Mutational analysis of a minibinder against an archaeal dUTP diphosphatase

The target is an archaeal dUTP diphosphatase, an enzyme that hydrolyses dUTP. Its site is a surface of strands, loops and a short helix, with exposed aromatic and aliphatic side chains among polar ones. The 77-residue binder faces it with helices 1 and 2.

Target sequence: MRLKIKIVDKSCPGPRYATEGSVGFDLASRETVVVPPKGYALIPLNVIVKVPKGYALLIFPRSSLFIKKRLLVANSVGVIDEDYCGPDDEVKLIVFNPFDVEITVKKGEYIAQGILVRIERANLVEVEDLGCKNRGGFGSTGGLSHV

Starting design: SARRERIIDEGLDLLGRVTDELLRRGDPLAAARAQNLLLIAVKSGEDAAFDAFFAEAEKSEDPDVRRRARELREEVR

Co-folded model of the target and the binder:
Amino acid sequence: MRLKIKIVDKSCPGPRYATEGSVGFDLASRETVVVPPKGYALIPLNVIVKVPKGYALLIFPRSSLFIKKRLLVANSVGVIDEDYCGPDDEVKLIVFNPFDVEITVKKGEYIAQGILVRIERANLVEVEDLGCKNRGGFGSTGGLSHV
Amino acid sequence: SARRERIIDEGLDLLGRVTDELLRRGDPLAAARAQNLLLIAVKSGEDAAFDAFFAEAEKSEDPDVRRRARELREEVR
């Protein structure tokens, strides 16, 4: 499969699969970013991606973001849709610093990865009743419903 | 506190290992869930939230990760 990409800053390392077995392609920070103590920052990842129809691009941290930089991803996982590919639609990672000291991500540091996944887009059909019994799951022991 | 910061540090180490494991197994949704559990725990400061993350880490196929997660669960209970 071919994935169309635009590199935002060619002086910054572009996306790459580190090995043939890599699940995702690595993404480097386009800027040196200081994440304030107990604070958040946006990390631009130097790429705009044309995601193929029937797919989504997931933006995950590399384990080095946790282990080496001691940062968390503030919004779980980024999801890049097929139409997020305009000239200003650079992929970004929102990070959270849980500590009382500044943490710096340097330009060119590979701290994230992109994972291309196949998705199924449903035709939504509204109904009045699903005919299912209750499952529960939010701290309940579960329930029974009637058909 | 120094104790809480150490628990967060250990959580980040385990999260890195769990993330790598789950992505290799082709389960990015489980990897996202694991990260969310630690994020919630860190932001809330709640012992129950840390327990939930370490319980998830205890499912790892790596015996070292399981042992470390179990020890941290006992600490936050």

All structures and binding outcomes here are computed, and none has been tested by experiment. Mutations are always in the binder, and each variant is compared with the working design, initially the starting sequence.

1. Glu5→Asp, Leu39→Ile and Val42→Ala are made together. Glu5 lies against target Phe99, Leu39 against Leu72 and Ala74, and Val42 against Leu72 and Pro98. The variant is predicted to bind worse. Asp5 keeps its contact, but Ile39 loses Ala74 and Ala42 only grazes its partners. Thinner packing around target Leu72 may be responsible, though no mutation is isolated.

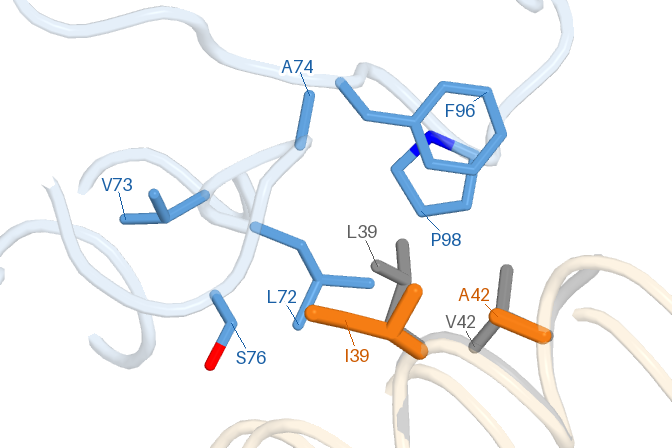
Leu39→Ile and Val42→Ala near target Leu72, Ala74 and Pro98, with old side chains gray, new ones orange and target residues blue. Each close-up shows one of several predicted models, with close polar atoms joined by dashes; the text goes by what most predictions agree on, which may be fewer bonds.

2. This variant combines Ile8→Tyr, Leu15→Val and Gly16→Thr in helix 1. Ile8 contacts target Pro98 and Phe99, Leu15 contacts Phe66, and Gly16 skims Ser63, Phe66 and Ile67. Predicted affinity is much lower. Tyr8 and Val15 retain their partners and Thr16 meets Ser63 and Ile67, but binder Asp9 loses its backbone hydrogen bond to target Arg70. Added bulk at positions 8 and 16 may displace the helix.

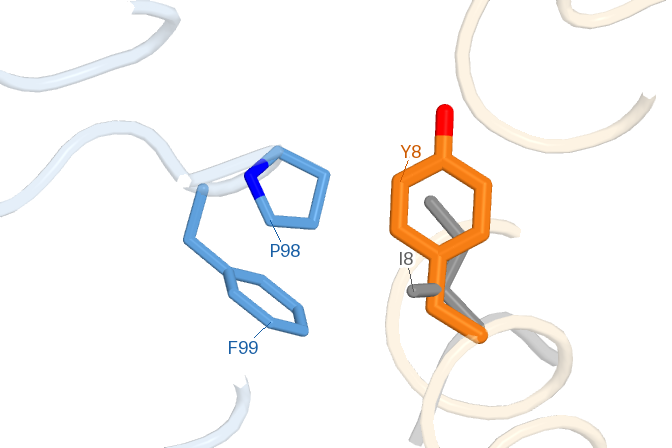
Ile8→Tyr beside target Pro98 and Phe99.

3. The mutations are Leu12→Val, Leu23→Ile and Gln35→Met. Leu12 touches target Phe66, Arg70, Leu72 and Phe99; Leu23 touches Phe60 and Ile115; Gln35 touches Phe66 and Val73. Predicted binding is essentially unchanged. Val12 gives up Leu72 and Phe99, while Ile23 adds target Val23 and Met35 adds Phe60 and Pro61, so gains and losses may cancel.

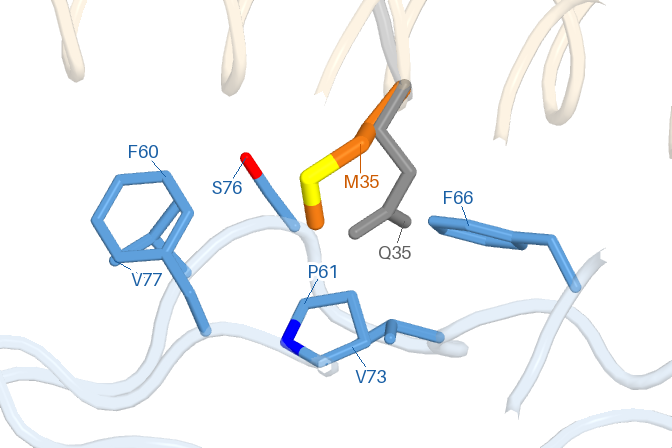
Gln35→Met among target Phe60, Pro61, Phe66 and Val73.

4. Lys43→Leu replaces a helix 2 residue that hydrogen-bonds to target Tyr40 and rests against Phe96. Predicted affinity falls. Leucine still reaches Phe96 but cannot form the hydrogen bond, which suggests that lysine's polar tip matters alongside its nonpolar stem.

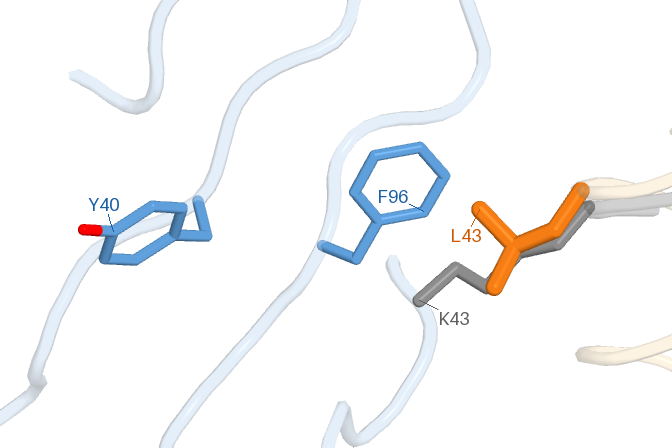
Lys43→Leu with target Tyr40 and Phe96.

5. Helix 2 receives Ala31→Tyr, Leu38→Gln and Leu39→Asp. Ala31 sits against target Phe60, both leucines against Leu72, and Leu39 also against Ala74. This variant is predicted to bind far worse. Tyr31 gains a hydrogen bond to the target's Pro61 backbone, but Gln38 and Asp39 make only glancing contact. Polar groups, which are costly to strip of water, probably suit the Leu72 patch poorly.

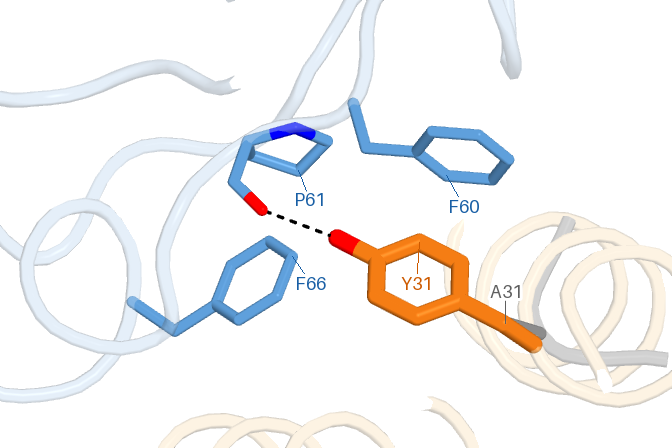
Ala31→Tyr near target Phe60, Pro61 and Phe66.

6. Ala55→Arg alters a helix 3 position with no consistent target contact. The prediction stays about level. Arginine also finds no lasting partner, as expected away from the interface.

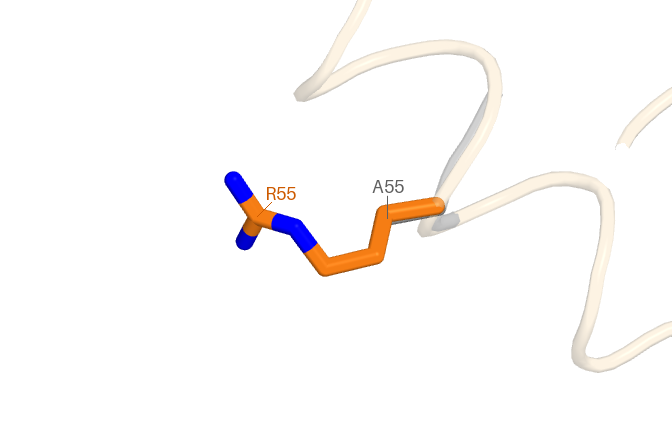
Ala55→Arg, with no target residue near enough to show.

7. Asp9→Glu accompanies Ala31→Glu and Gln35→Ala. Asp9 forms a salt bridge and a backbone hydrogen bond with target Arg70 and touches Phe99; Ala31 contacts Phe60, and Gln35 contacts Phe66 and Val73. Predicted affinity drops sharply. The binder can no longer be placed reliably, so new contacts cannot be assigned. A charge beside target Phe60 and lost packing at position 35 are both possible causes.

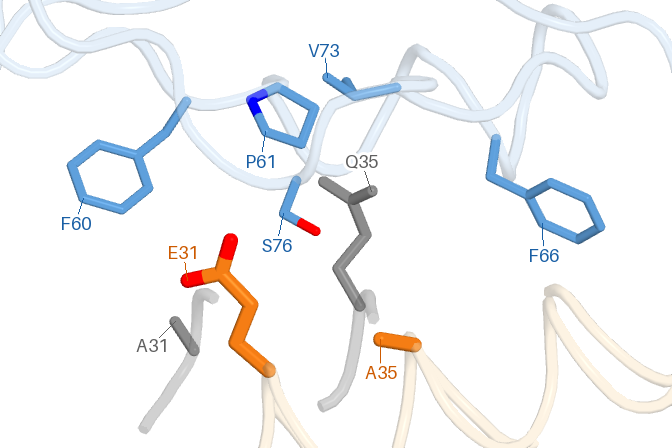
Gln35→Ala and Ala31→Glu with target Phe60, Phe66 and Val73.

8. Thr19→His changes a helix 1 residue that contacts target Phe66. The variant is predicted to bind better and becomes the working design. Histidine keeps Phe66 and also reaches Phe60 and Pro61, its flat ring apparently filling space among these target rings that threonine leaves open.

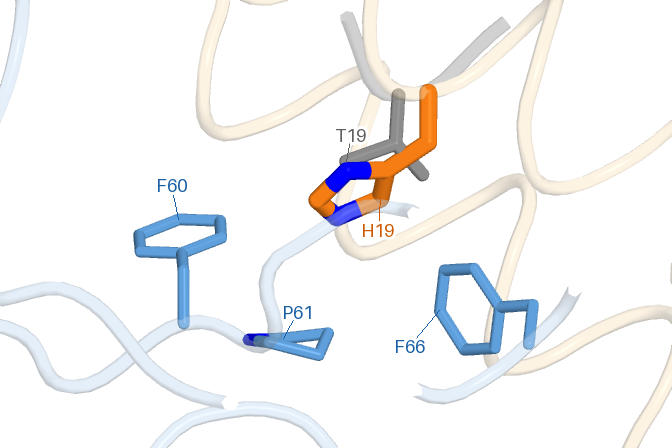
Thr19→His among target Phe60, Pro61 and Phe66.

9. Pro28→Leu is made in helix 2, where the proline touches target Phe60. Predicted affinity is higher, and the mutation is carried forward. Leucine contacts both Phe60 and Ile115, so its longer nonpolar side chain probably covers more of the hydrophobic strand surface.

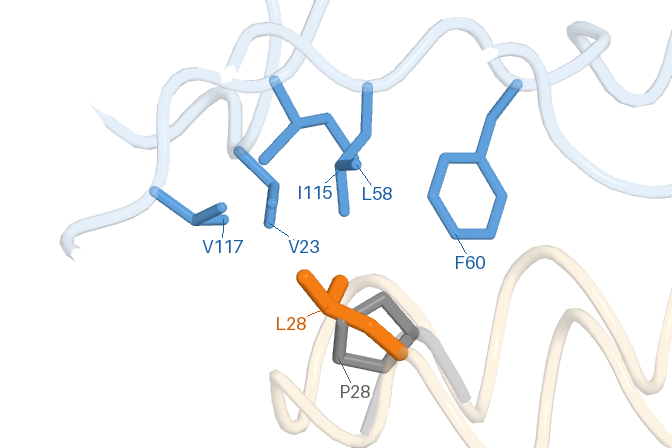
Pro28→Leu near target Leu58, Phe60 and Ile115.

10. Ala52→Arg replaces a helix 3 residue that has no stable partner on the target. Predicted binding hardly moves. Arg52 likewise makes no persistent contact, and the working design keeps alanine.

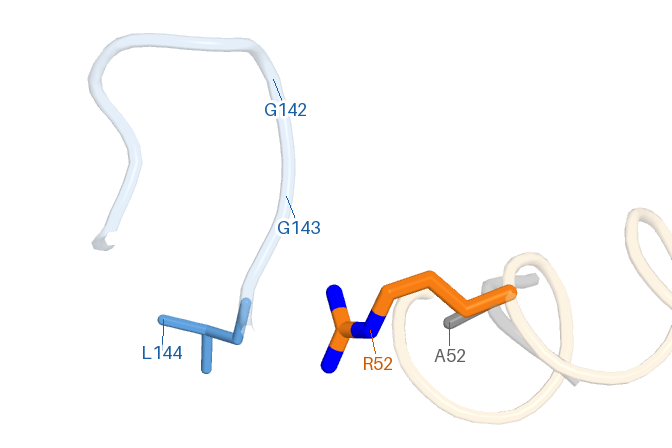
Ala52→Arg with target Gly142, Gly143 and Leu144.

11. Glu61→Arg reverses a charge in a binder loop that does not engage the target. The variant is predicted to bind about as well as the working design. Arginine remains free of the target too, which may explain why the charge matters little.

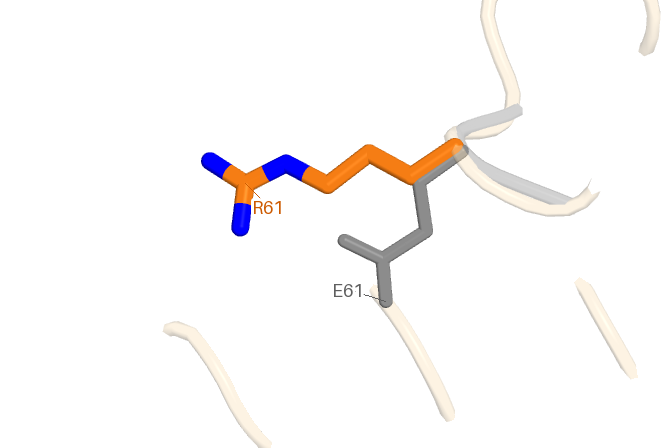
Glu61→Arg, with no target residue within drawing range.

12. Leu22→Asn in helix 1 is combined with Ala52→Arg and Ala55→Arg. None of the original residues contacts the target consistently. Predicted affinity rises, and all three mutations enter the working design. The new residues also lack stable partners, but binder His19 gains target Ser63 and Ala31 regains Phe60, while Gln35 leaves Phe66 and Val73. These shifts do not clearly explain the result. Each arginine was neutral alone, but Asn22 is untested alone and cannot be given the credit.

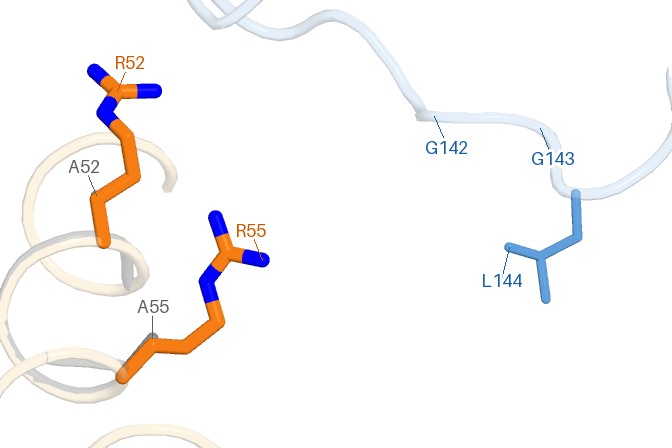
Ala52→Arg and Ala55→Arg with target Gly142, Gly143 and Leu144.

13. His19→Ala removes a ring that now hydrogen-bonds to the backbone of target Pro61 and lies against Pro61, Ser63 and Phe66. The variant is predicted to bind worse. Alanine only brushes Phe66, consistent with position 19 needing a side chain that fills this space.

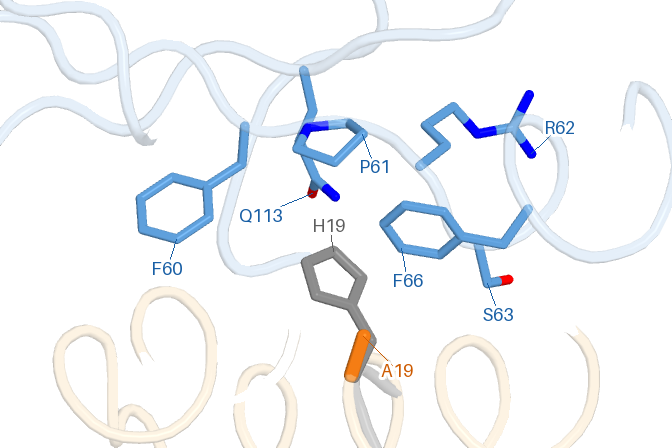
His19→Ala near target Pro61, Ser63 and Phe66.

14. Val42→Arg changes a helix 2 residue resting against target Leu72. The result is a large fall in predicted affinity. In the altered pose, Arg42 loses Leu72 and lies near target Arg70. Lost hydrophobic contact and repulsion between positive charges probably both contribute.

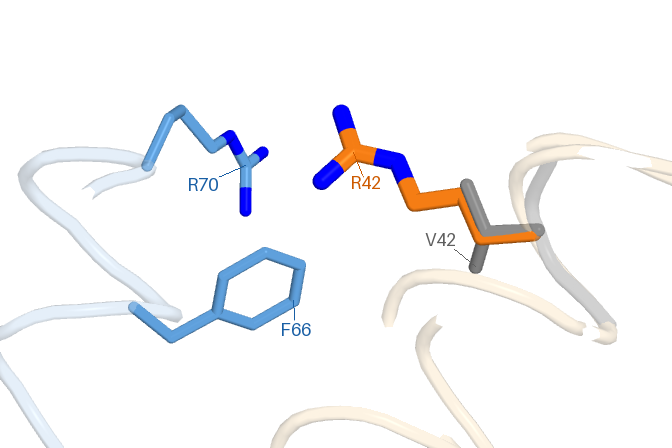
Val42→Arg with target Phe66 and Arg70, the old binder superimposed on the new pose.

15. Ile8→Val shortens a side chain that meets target Pro98 and Phe99. Predicted affinity is similar, and the working design retains isoleucine. Valine preserves both contacts, so the extra carbon appears dispensable.

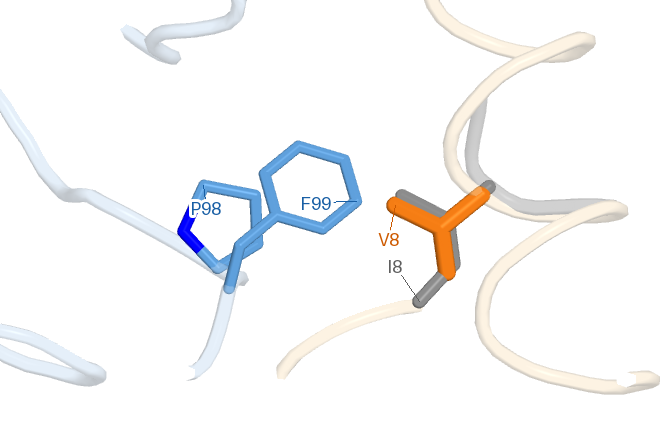
Ile8→Val beside target Pro98 and Phe99.

16. Ile8→Leu is made with Ala31→Gln and Ala34→Leu. Ile8 contacts target Pro98 and Phe99, Ala31 contacts Phe60, and Ala34 has no regular partner. The combination is predicted to bind worse. Each position keeps its contact pattern, but binder Val42 loses target Leu72. Larger side chains may shift helix 2, although the responsible mutation is unknown.

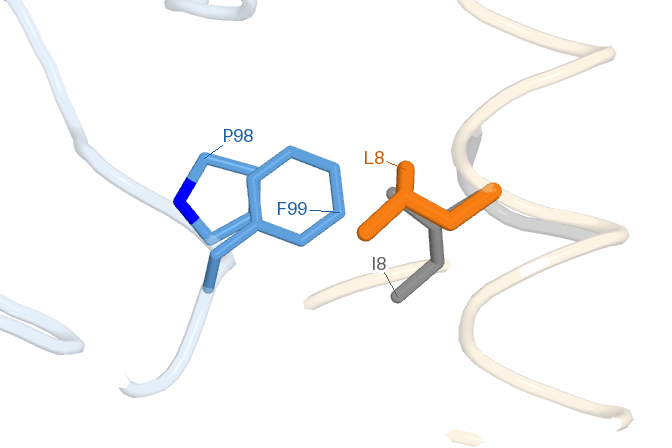
Ile8→Leu beside target Pro98 and Phe99.

17. Ala32→Leu enlarges a helix 2 residue that only skims target Phe60 and Val77. No appreciable change in binding is predicted. Leucine meets both more fully, but binder Ala31 loses Phe60, so contact may simply pass between neighbours. The mutation is not kept.

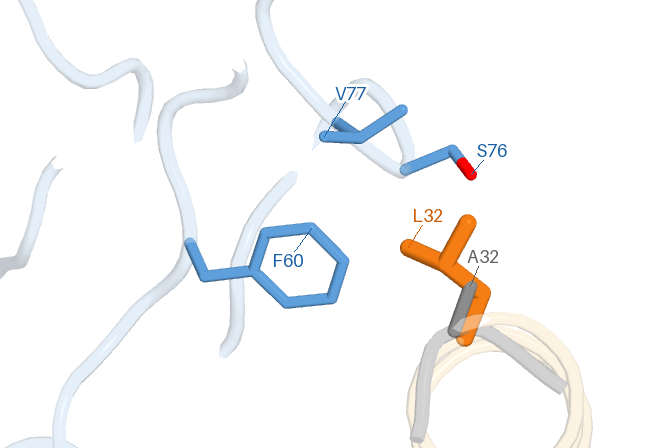
Ala32→Leu near target Phe60 and Val77.

18. Asp9→Asn neutralizes a residue that holds target Arg70 through a salt bridge and a backbone hydrogen bond. Predicted affinity holds steady, and aspartate stays. Asparagine keeps the backbone bond, hydrogen-bonds to Arg70 in place of the salt bridge and touches Phe99, suggesting that the charge is not essential.

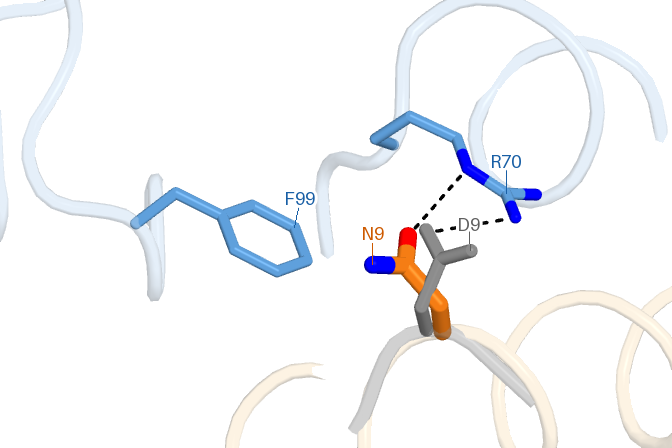
Asp9→Asn with target Arg70 and Phe99.

19. This variant carries Ser1→Gly, His19→Met and Ala48→Pro. Ser1 and Ala48 have no lasting target contacts, whereas His19 touches target Pro61, Ser63 and Phe66 and hydrogen-bonds to the Pro61 backbone. Predicted affinity is lower. Methionine contacts Phe60, Pro61 and Phe66 but lacks the hydrogen bond. That loss may matter, though proline could also disturb helix 3.

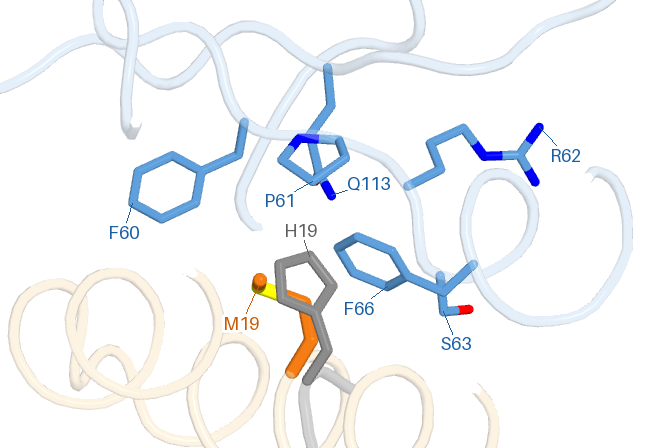
His19→Met among target Phe60, Pro61 and Phe66.

The best design overall is variant 12, which carries Thr19→His, Leu22→Asn, Pro28→Leu, Ala52→Arg and Ala55→Arg. It is predicted to bind far better than the starting design, with a confidently modelled interface.

Final design: SARRERIIDEGLDLLGRVHDENLRRGDLLAAARAQNLLLIAVKSGEDAAFDRFFREAEKSEDPDVRRRARELREEVR

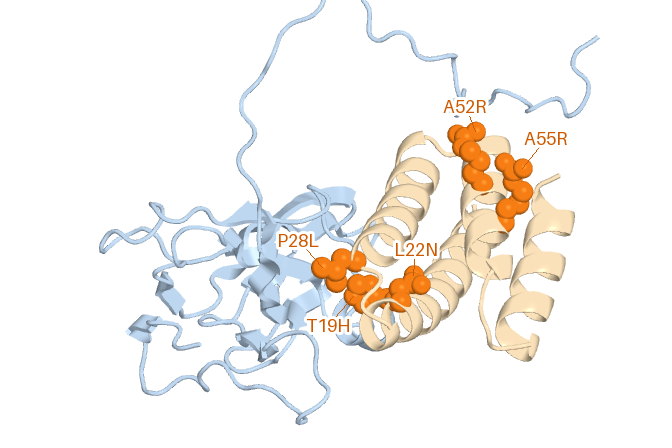
The final complex, with the target pale blue, the binder pale orange and side chains that differ from the start as orange spheres.

For this target, the predictions favor nonpolar coverage supported by well-placed hydrogen bonds. Single mutations support histidine at binder position 19, against target Pro61 and Phe66; leucine at 28, reaching Ile115; lysine at 43, bonding to Tyr40; and valine over arginine at 42, against Leu72. Binder Leu12, Leu15, Leu38 and Leu39 complete the cover of target Phe66 and Leu72, although they are varied only in combination. Position 8 accepts isoleucine or valine against target Pro98 and Phe99, and position 9 accepts aspartate or asparagine facing Arg70.

The predictions disfavor shrinking binder position 19 to alanine, removing the polar tip at 43, and placing a positive charge at 42 near target Arg70. With less certainty, because the evidence comes from combined mutations, they also argue against polar residues at 38 and 39, added bulk at 8 and 16, and anything larger than alanine at 31.